Nanobody variants against elongation factor 1-beta

The target was elongation factor 1-beta from candidate division MSBL1, possibly just one domain of the protein.

Target sequence: MSEVAVTLQIMPDGTEIDLDKLEEKVKKAIEVESLKREPVAFGLESLRVITVIPDASGGTDKIEEKILAIDGVQNVKVTDVRRLL

The site combined strand residues, including E33, K36, R48, I50, V52, D80 and R82, with loop residues such as E31, L84 and L85. The binder was a 122-residue nanobody, numbered sequentially rather than by an antibody scheme.

Starting binder: QVQLQESGGGSVQPGGSLTLSCAASGYISDIILTGWFRQAPGKENEGVAAIARKLGRATYADSVKGRFTISRDNAKDTVYLRMNSLKPEDTAIYYCASLTDNYRIGGGWSYWGQGTQVTVSS

Here is the predicted structure of the unmutated complex.
């Protein structure tokens, strides 16, 4: 069984969302290897998050569900999955 | 920019042990993974072990499971490969490599060291 690195783009509901608090909630919901803010448009920023999980964990669906359940998240997309080796 | 420097290579008899080190400098906070790769003469490069920088999840090639251990010391920005029960087939140049969080999808690893020779022979 191998590990995979999964990259997520998390879109907040709007510019009013406190990104410091959103980041805290994301870190409580999933294991975070890297988290960075990326500008999207006109003052809106998304979160680029990288997490490392076992390949056999049922894929990315569980992670997406956990993130979508967070107040202030409009959307989550898996933008990359890559094996460590 | 990230710079990687391997050390700890050398010659040992079969059954011996060596520990390799990979010291990182530069923009090390961007590193998400560090891995060890090896290339024996006339053979293709193969992955040996990799470790996630922050939370420490590790993976190993089947050929080294139970014999090699990868670890990291984030205070020293160094990743180690402890190699026990070495066999002649472990003889190779060992390279460390890092993957940064801005990596290109479908691309290789972001930065590579220069390599350190490990020789296992009677």
């Amino acid at each position: 069984m191998s590990e995979v690195a999964v990259t997520l783009q998390i879109m907040p509901d709007g510019t009013e969302i406190d990104l410091d608090k959103l980041e805290e909630k994301v870190k409580k919901a999933i294991e975070v290897e890297s988290l960075k803010r990326e500008p999207v448009a006109f003052g809106l920023e998304s979160l680029r998050v990288i997490t490392v999980i076992p390949d056999a964990s049922g894929g990315t669906d569980k992670i997406e569900e956990k993130i979508l359940a967070i107040d202030g998240v409009q959307n989550v997309k898996v933008t990359d999955v890559r094996r460590l080796l | 920019q990230v710079q990687l420097q391997e050390s700890g290579g050398g010659s040992v008899q079969p059954g011996g042990s060596l520990t390799l080190s990979c010291a990182a400098s530069g923009y090390i906070s961007d590193i998400i993974l560090t891995g060890w790769f090896r290339q024996a003469p006339g053979k293709e490069n193969e992955g040996v072990a990799a470790i996630a920088r922050k939370l420490g999840r590790a993976t190993y090639a089947d050929s080294v499971k139970g014999r090699f251990t990868i670890s990291r010391d984030n205070a020293k920005d160094t990743v180690y490969l402890r190699m026990n029960s070495l066999k002649p087939e472990d003889t190779a140049i060992y390279y460390c490599a890092s993957l940064t969080d801005n990596y290109r999808i479908g691309g290789g690893w972001s930065y590579w060291g220069q390599g350190t020779q490990v020789t296992v022979s009677s």

All structures were modeled, so every effect on binding should be read as a prediction, not a measurement. Each variant was built on and compared with the reference, the best design up to that point.

1. K54I changed a CDR2 lysine that packed against target E33 and hydrogen-bonded to it through the backbone. The predicted effect was strongly favorable, and the variant became the reference. I54 kept both interactions, binder L55 gained packing on target V32 and V52, and binder R57 reached target E3, while binder A52, Y103 and I105 lost some packing. The lysine had formed no salt bridge, and a branched hydrophobic residue may have seated the loop better.

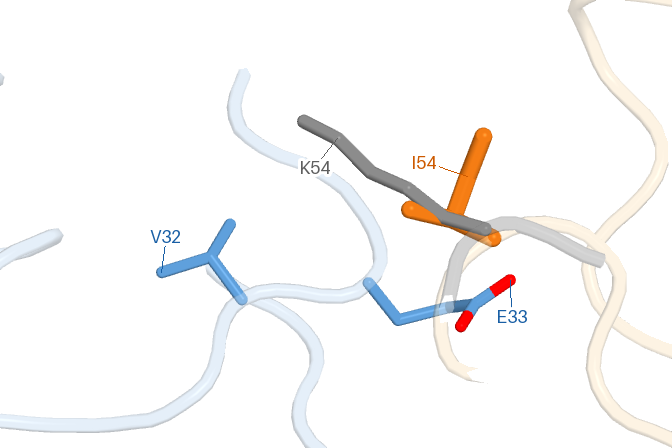
K54I beside target V32 and E33, with the old side chain gray, the new one orange and target residues blue. These views use one predicted model apiece and draw its polar contacts as dashes; the text goes by what most predictions agree on, which may be fewer bonds.

2. I32W replaced a CDR1 isoleucine resting on target I50. With tryptophan swapped in, the nanobody ended up a much weaker predicted binder. No reliable pose emerged, and the indole was probably too bulky for this spot.

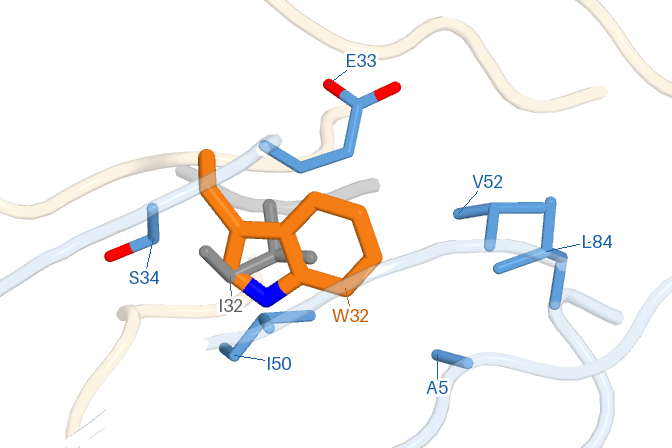
I32W near target E33, S34, I50 and V52.

3. L33Y altered the next CDR1 residue, which lay against target L84. When the binder carried it, computed affinity fell sharply. The model could not place the binder with confidence, perhaps because the ring needed more room than was available.

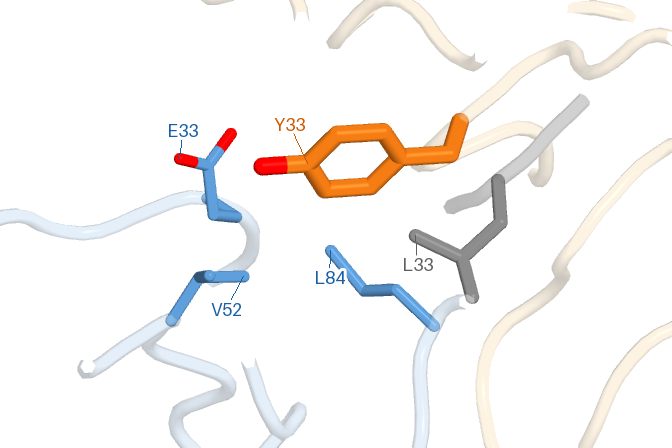
L33Y with target E33, V52 and L84.

4. L33W put tryptophan at the same contact with target L84. The predicted verdict was greatly reduced binding. The pose was again uncertain, consistent with crowding.

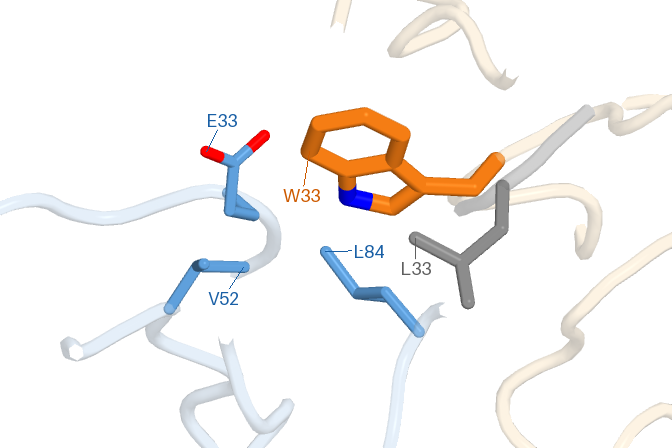
L33W with target E33, V52 and L84.

5. L33M exchanged that leucine, next to target L84, for a flexible, unbranched side chain. Modeling suggested far poorer binding and gave no dependable pose. Methionine is similar in volume to leucine but longer, so its reach may have been the problem.

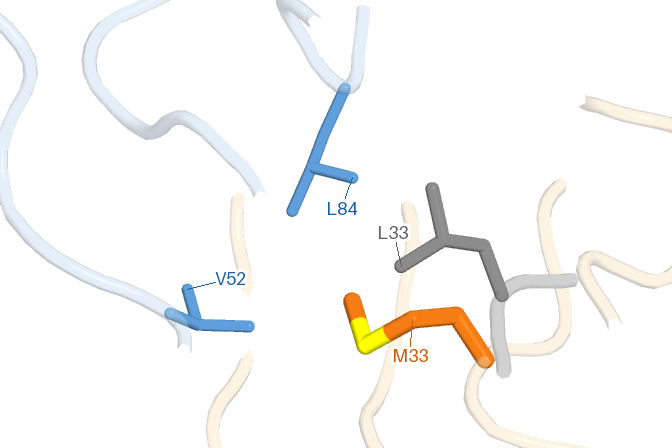
L33M beside target V52 and L84.

6. Y103R changed a CDR3 tyrosine that only grazed target R48 in the reference. It had essentially no predicted effect and was not kept. R103 packed against target R48, but the proximity of like charges may have offset that gain.

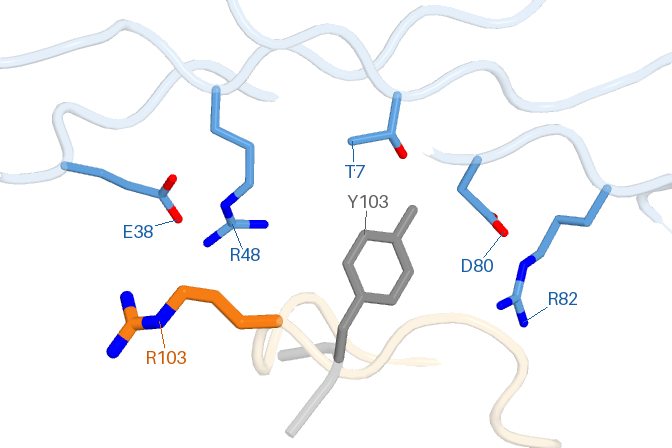
Y103R among target R48, D80 and R82.

7. A52Y enlarged a CDR2 alanine in faint contact with target E33 and V52. The swap left a much weaker binder in the prediction. No convincing pose was found, suggesting that light contact had not meant space for a ring.

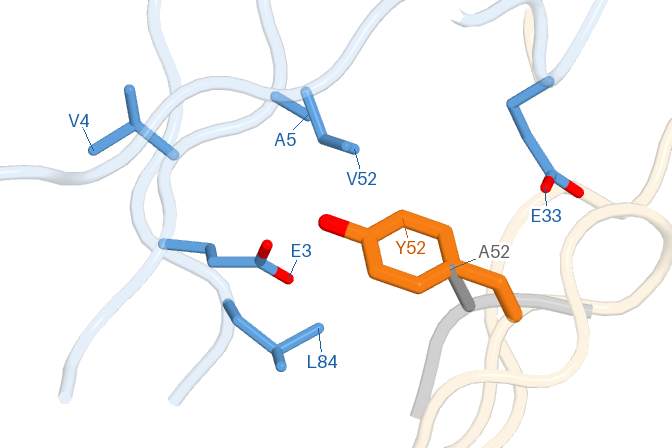
A52Y near target E3, E33, V52 and L84.

8. L55K replaced a CDR2 leucine that packed on target E31, V32, E33 and V52 and made a backbone hydrogen bond to E33. With lysine there, expected affinity dropped steeply. The complex had no well-defined pose. Despite the nearby glutamates, this patch seemed to need hydrophobic packing more than a positive charge.

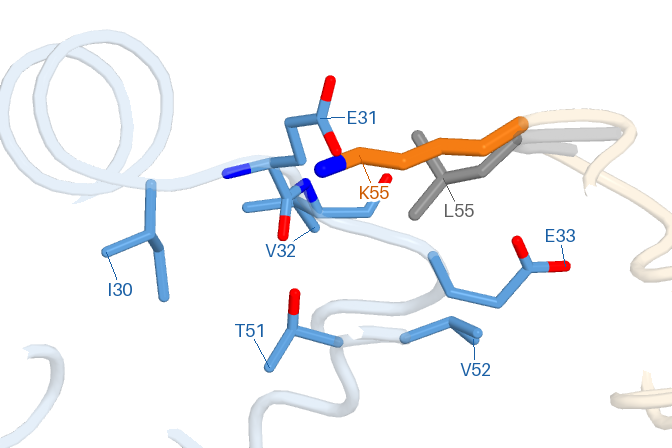
L55K laid onto the earlier design's pose, with target E31, V32, E33 and V52.

9. D30Y removed a CDR1 aspartate that formed a salt bridge with target K36. The computed verdict was about unchanged binding, and the reference stood. Y30 made no stable contact, but binder I32 gained packing on target E33, and binder Y103 and R104 engaged target R82. Either these compensated or the salt bridge had been worth little.

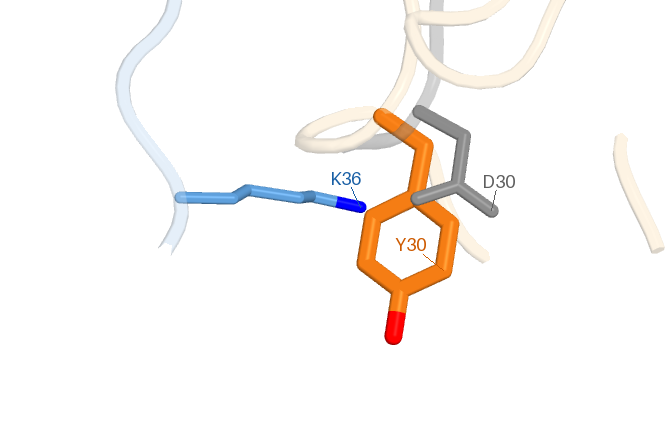
D30Y beside target K36.

10. A50F placed a ring at a CDR2 alanine nestled against target L84 and L85. The calculation pointed to far poorer binding. It yielded no trustworthy pose. Phenylalanine suits leucines chemically, so size was the likelier obstacle.

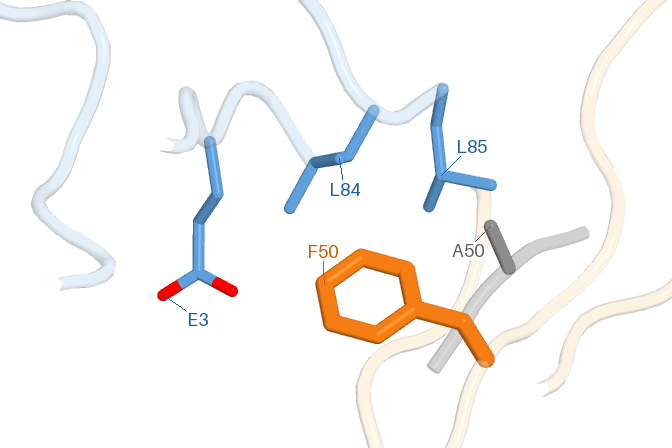
A50F with target E3, L84 and L85.

11. A52R returned to the alanine that brushed target E33 and V52. The mutation was predicted to be highly unfavorable. As with tyrosine, the pose was unresolved, suggesting that bulk outweighed any attraction to the neighboring glutamates.

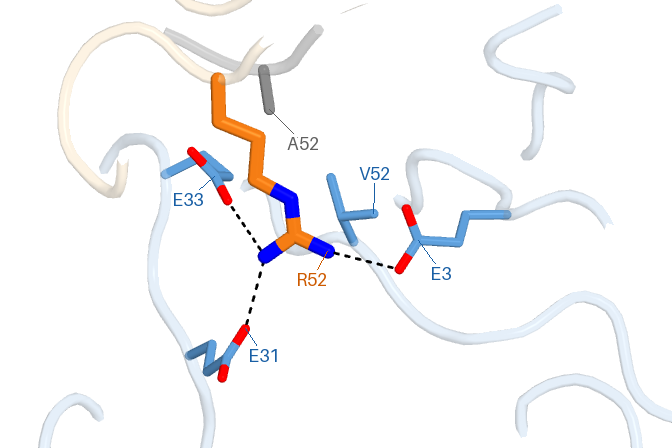
A52R among target E3, E31, E33 and V52.

12. T59R changed a CDR2 threonine packed against target L84 and L85. Swapping in arginine gave a much weaker modeled binder. No reliable placement was obtained, and a long, charged side chain probably fitted poorly against the leucines.

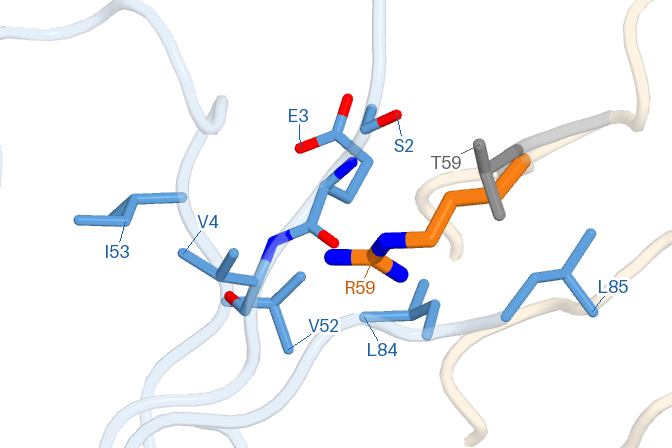
T59R laid onto the earlier design's pose, with target E3, L84 and L85.

13. L33A shortened the CDR1 leucine that contacted target L84. With alanine in place, predicted affinity rose, and K54I+L33A became the reference. A33 still packed on target L84. Binder I32 gained contact with target E33, binder A52 with target V52, and binder T59 with target E3, although T59 left target L84. Together with the tyrosine, tryptophan and methionine results, this suggested a tight space where less bulk let the surfaces settle together.

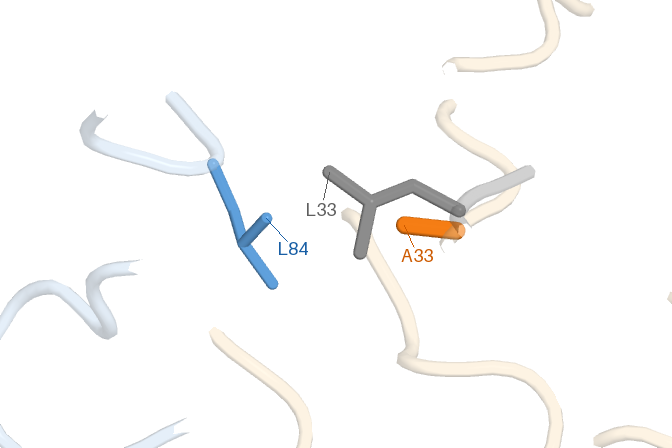
L33A beside target L84.

14. W109Y changed a CDR3 tryptophan that leaned on target L84. The modeled verdict was improved binding, and K54I+L33A+W109Y became the reference. Y109 retained the packing and added a hydrogen bond to the backbone of target L84. Binder L99 packed on target R82, while binder I32 lost target E33. The likely advantage was a smaller ring bearing a well-placed hydroxyl.

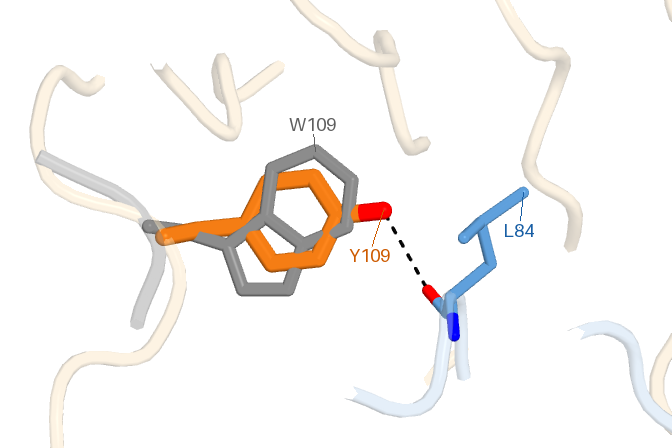
W109Y beside target L84.

15. T100D put a negative charge on a CDR3 residue that scarcely reached target R82. Modeling suggested about the same binding, and the mutation was dropped. D100 made a backbone hydrogen bond to target R82 but no salt bridge, so its charge apparently went unused.

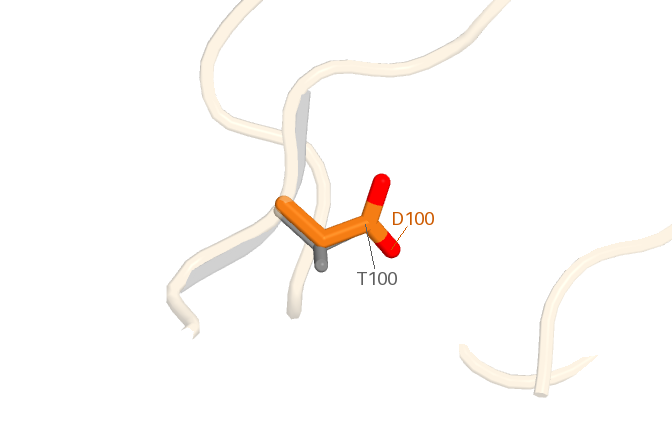
T100D, with no target residue close enough to be drawn.

16. I105Y replaced a CDR3 isoleucine in marginal contact with target D80. The predicted effect was neutral, and the reference was retained. Y105 found no lasting partner, and binder R57 lost its salt bridge to target E3. The position appeared peripheral.

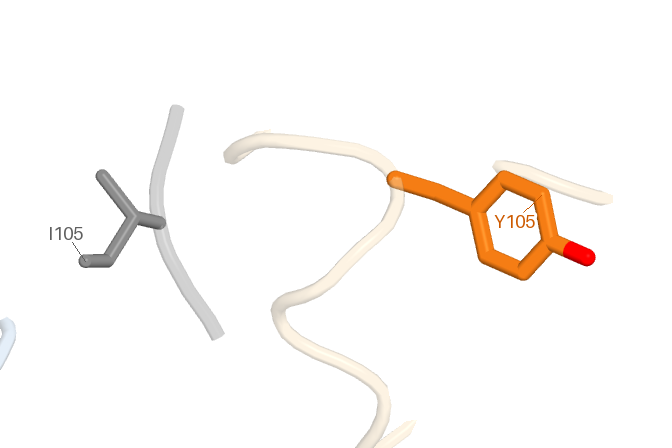
I105Y with the old binder laid onto the new pose and no target residue close enough to be drawn.

17. L99K changed the CDR3 leucine packed on target R82. With lysine swapped in, the binder came out weaker in the prediction. K99 only skimmed target R82 and R83. Binder D101 traded its salt bridge with target R48 and packing on target I50 for contacts with target S34 and K36, and binder I32 regained target E33. Lost packing and a positive charge near arginines were plausible causes.

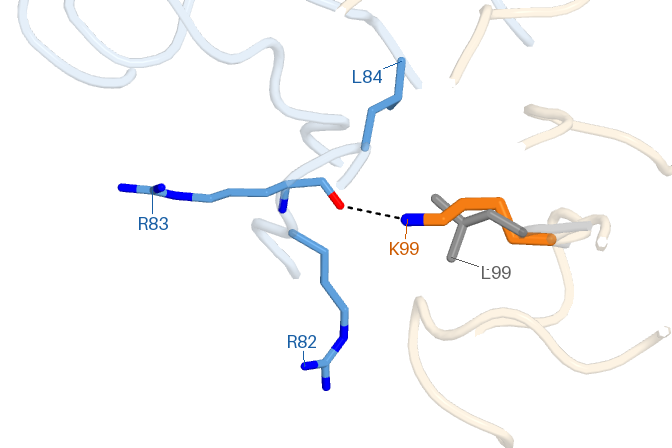
L99K with target R82, R83 and L84.

18. I32R revisited the CDR1 isoleucine on target I50. When the binder carried arginine, its expected affinity fell. R32 still packed on target I50 and both packed against and hydrogen-bonded to target S34, but it sat near the positive target K36. Binder R57 lost its salt bridge to target E3, and binder D101 lost target I50. Repulsion may have contributed, along with the excess size suspected for tryptophan.

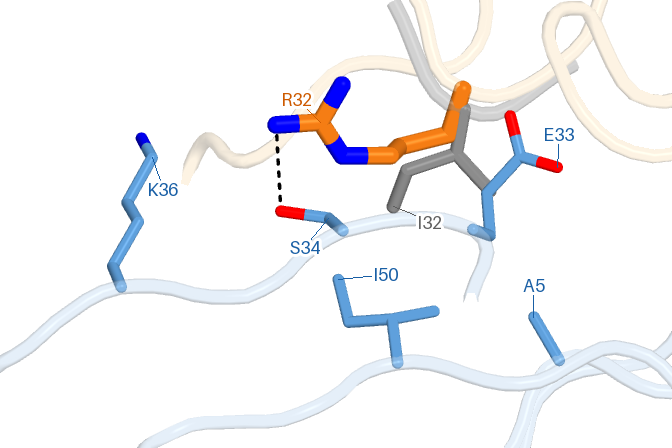
I32R among target S34, K36 and I50.

The best design overall was K54I+L33A+W109Y. It was predicted to bind far better than the starting nanobody, with a confidently modeled interface.

Final binder: QVQLQESGGGSVQPGGSLTLSCAASGYISDIIATGWFRQAPGKENEGVAAIARILGRATYADSVKGRFTISRDNAKDTVYLRMNSLKPEDTAIYYCASLTDNYRIGGGYSYWGQGTQVTVSS

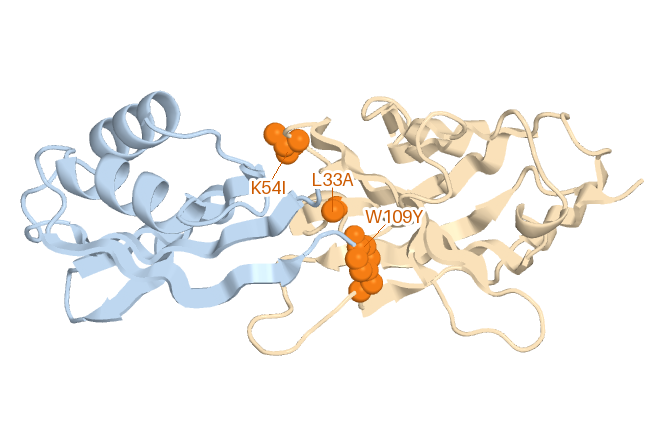
The final complex, with the target pale blue, the binder pale orange and the side chains that differ from the start as orange spheres.

The predictions favored a close fit built from compact side chains. CDR2 carried much of the interface: binder residues 53 to 55 made backbone hydrogen bonds to target E33, with isoleucine preferred over lysine at 54 and leucine over lysine at 55. Around target V52, L84 and L85, the models favored alanine at binder 33, 50 and 52, threonine at 59, and a tyrosine at 109 that could both pack and hydrogen-bond. Binder F37, in the framework, also packed on target L85. Aliphatic residues suited binder 32, against target I50, and binder 99, against target R82.

The final salt bridges ran from binder R57 to target E3 and E31, and from binder D101 to target K36 and R48, though neither binder residue was tested by mutation. The substitutions tried at binder 30, 100, 103 and 105 made little predicted difference. The models argued against larger or longer side chains at binder 32, 33, 50, 52 and 59, and against replacing hydrophobic contacts with positive charges, even beside the target's glutamates.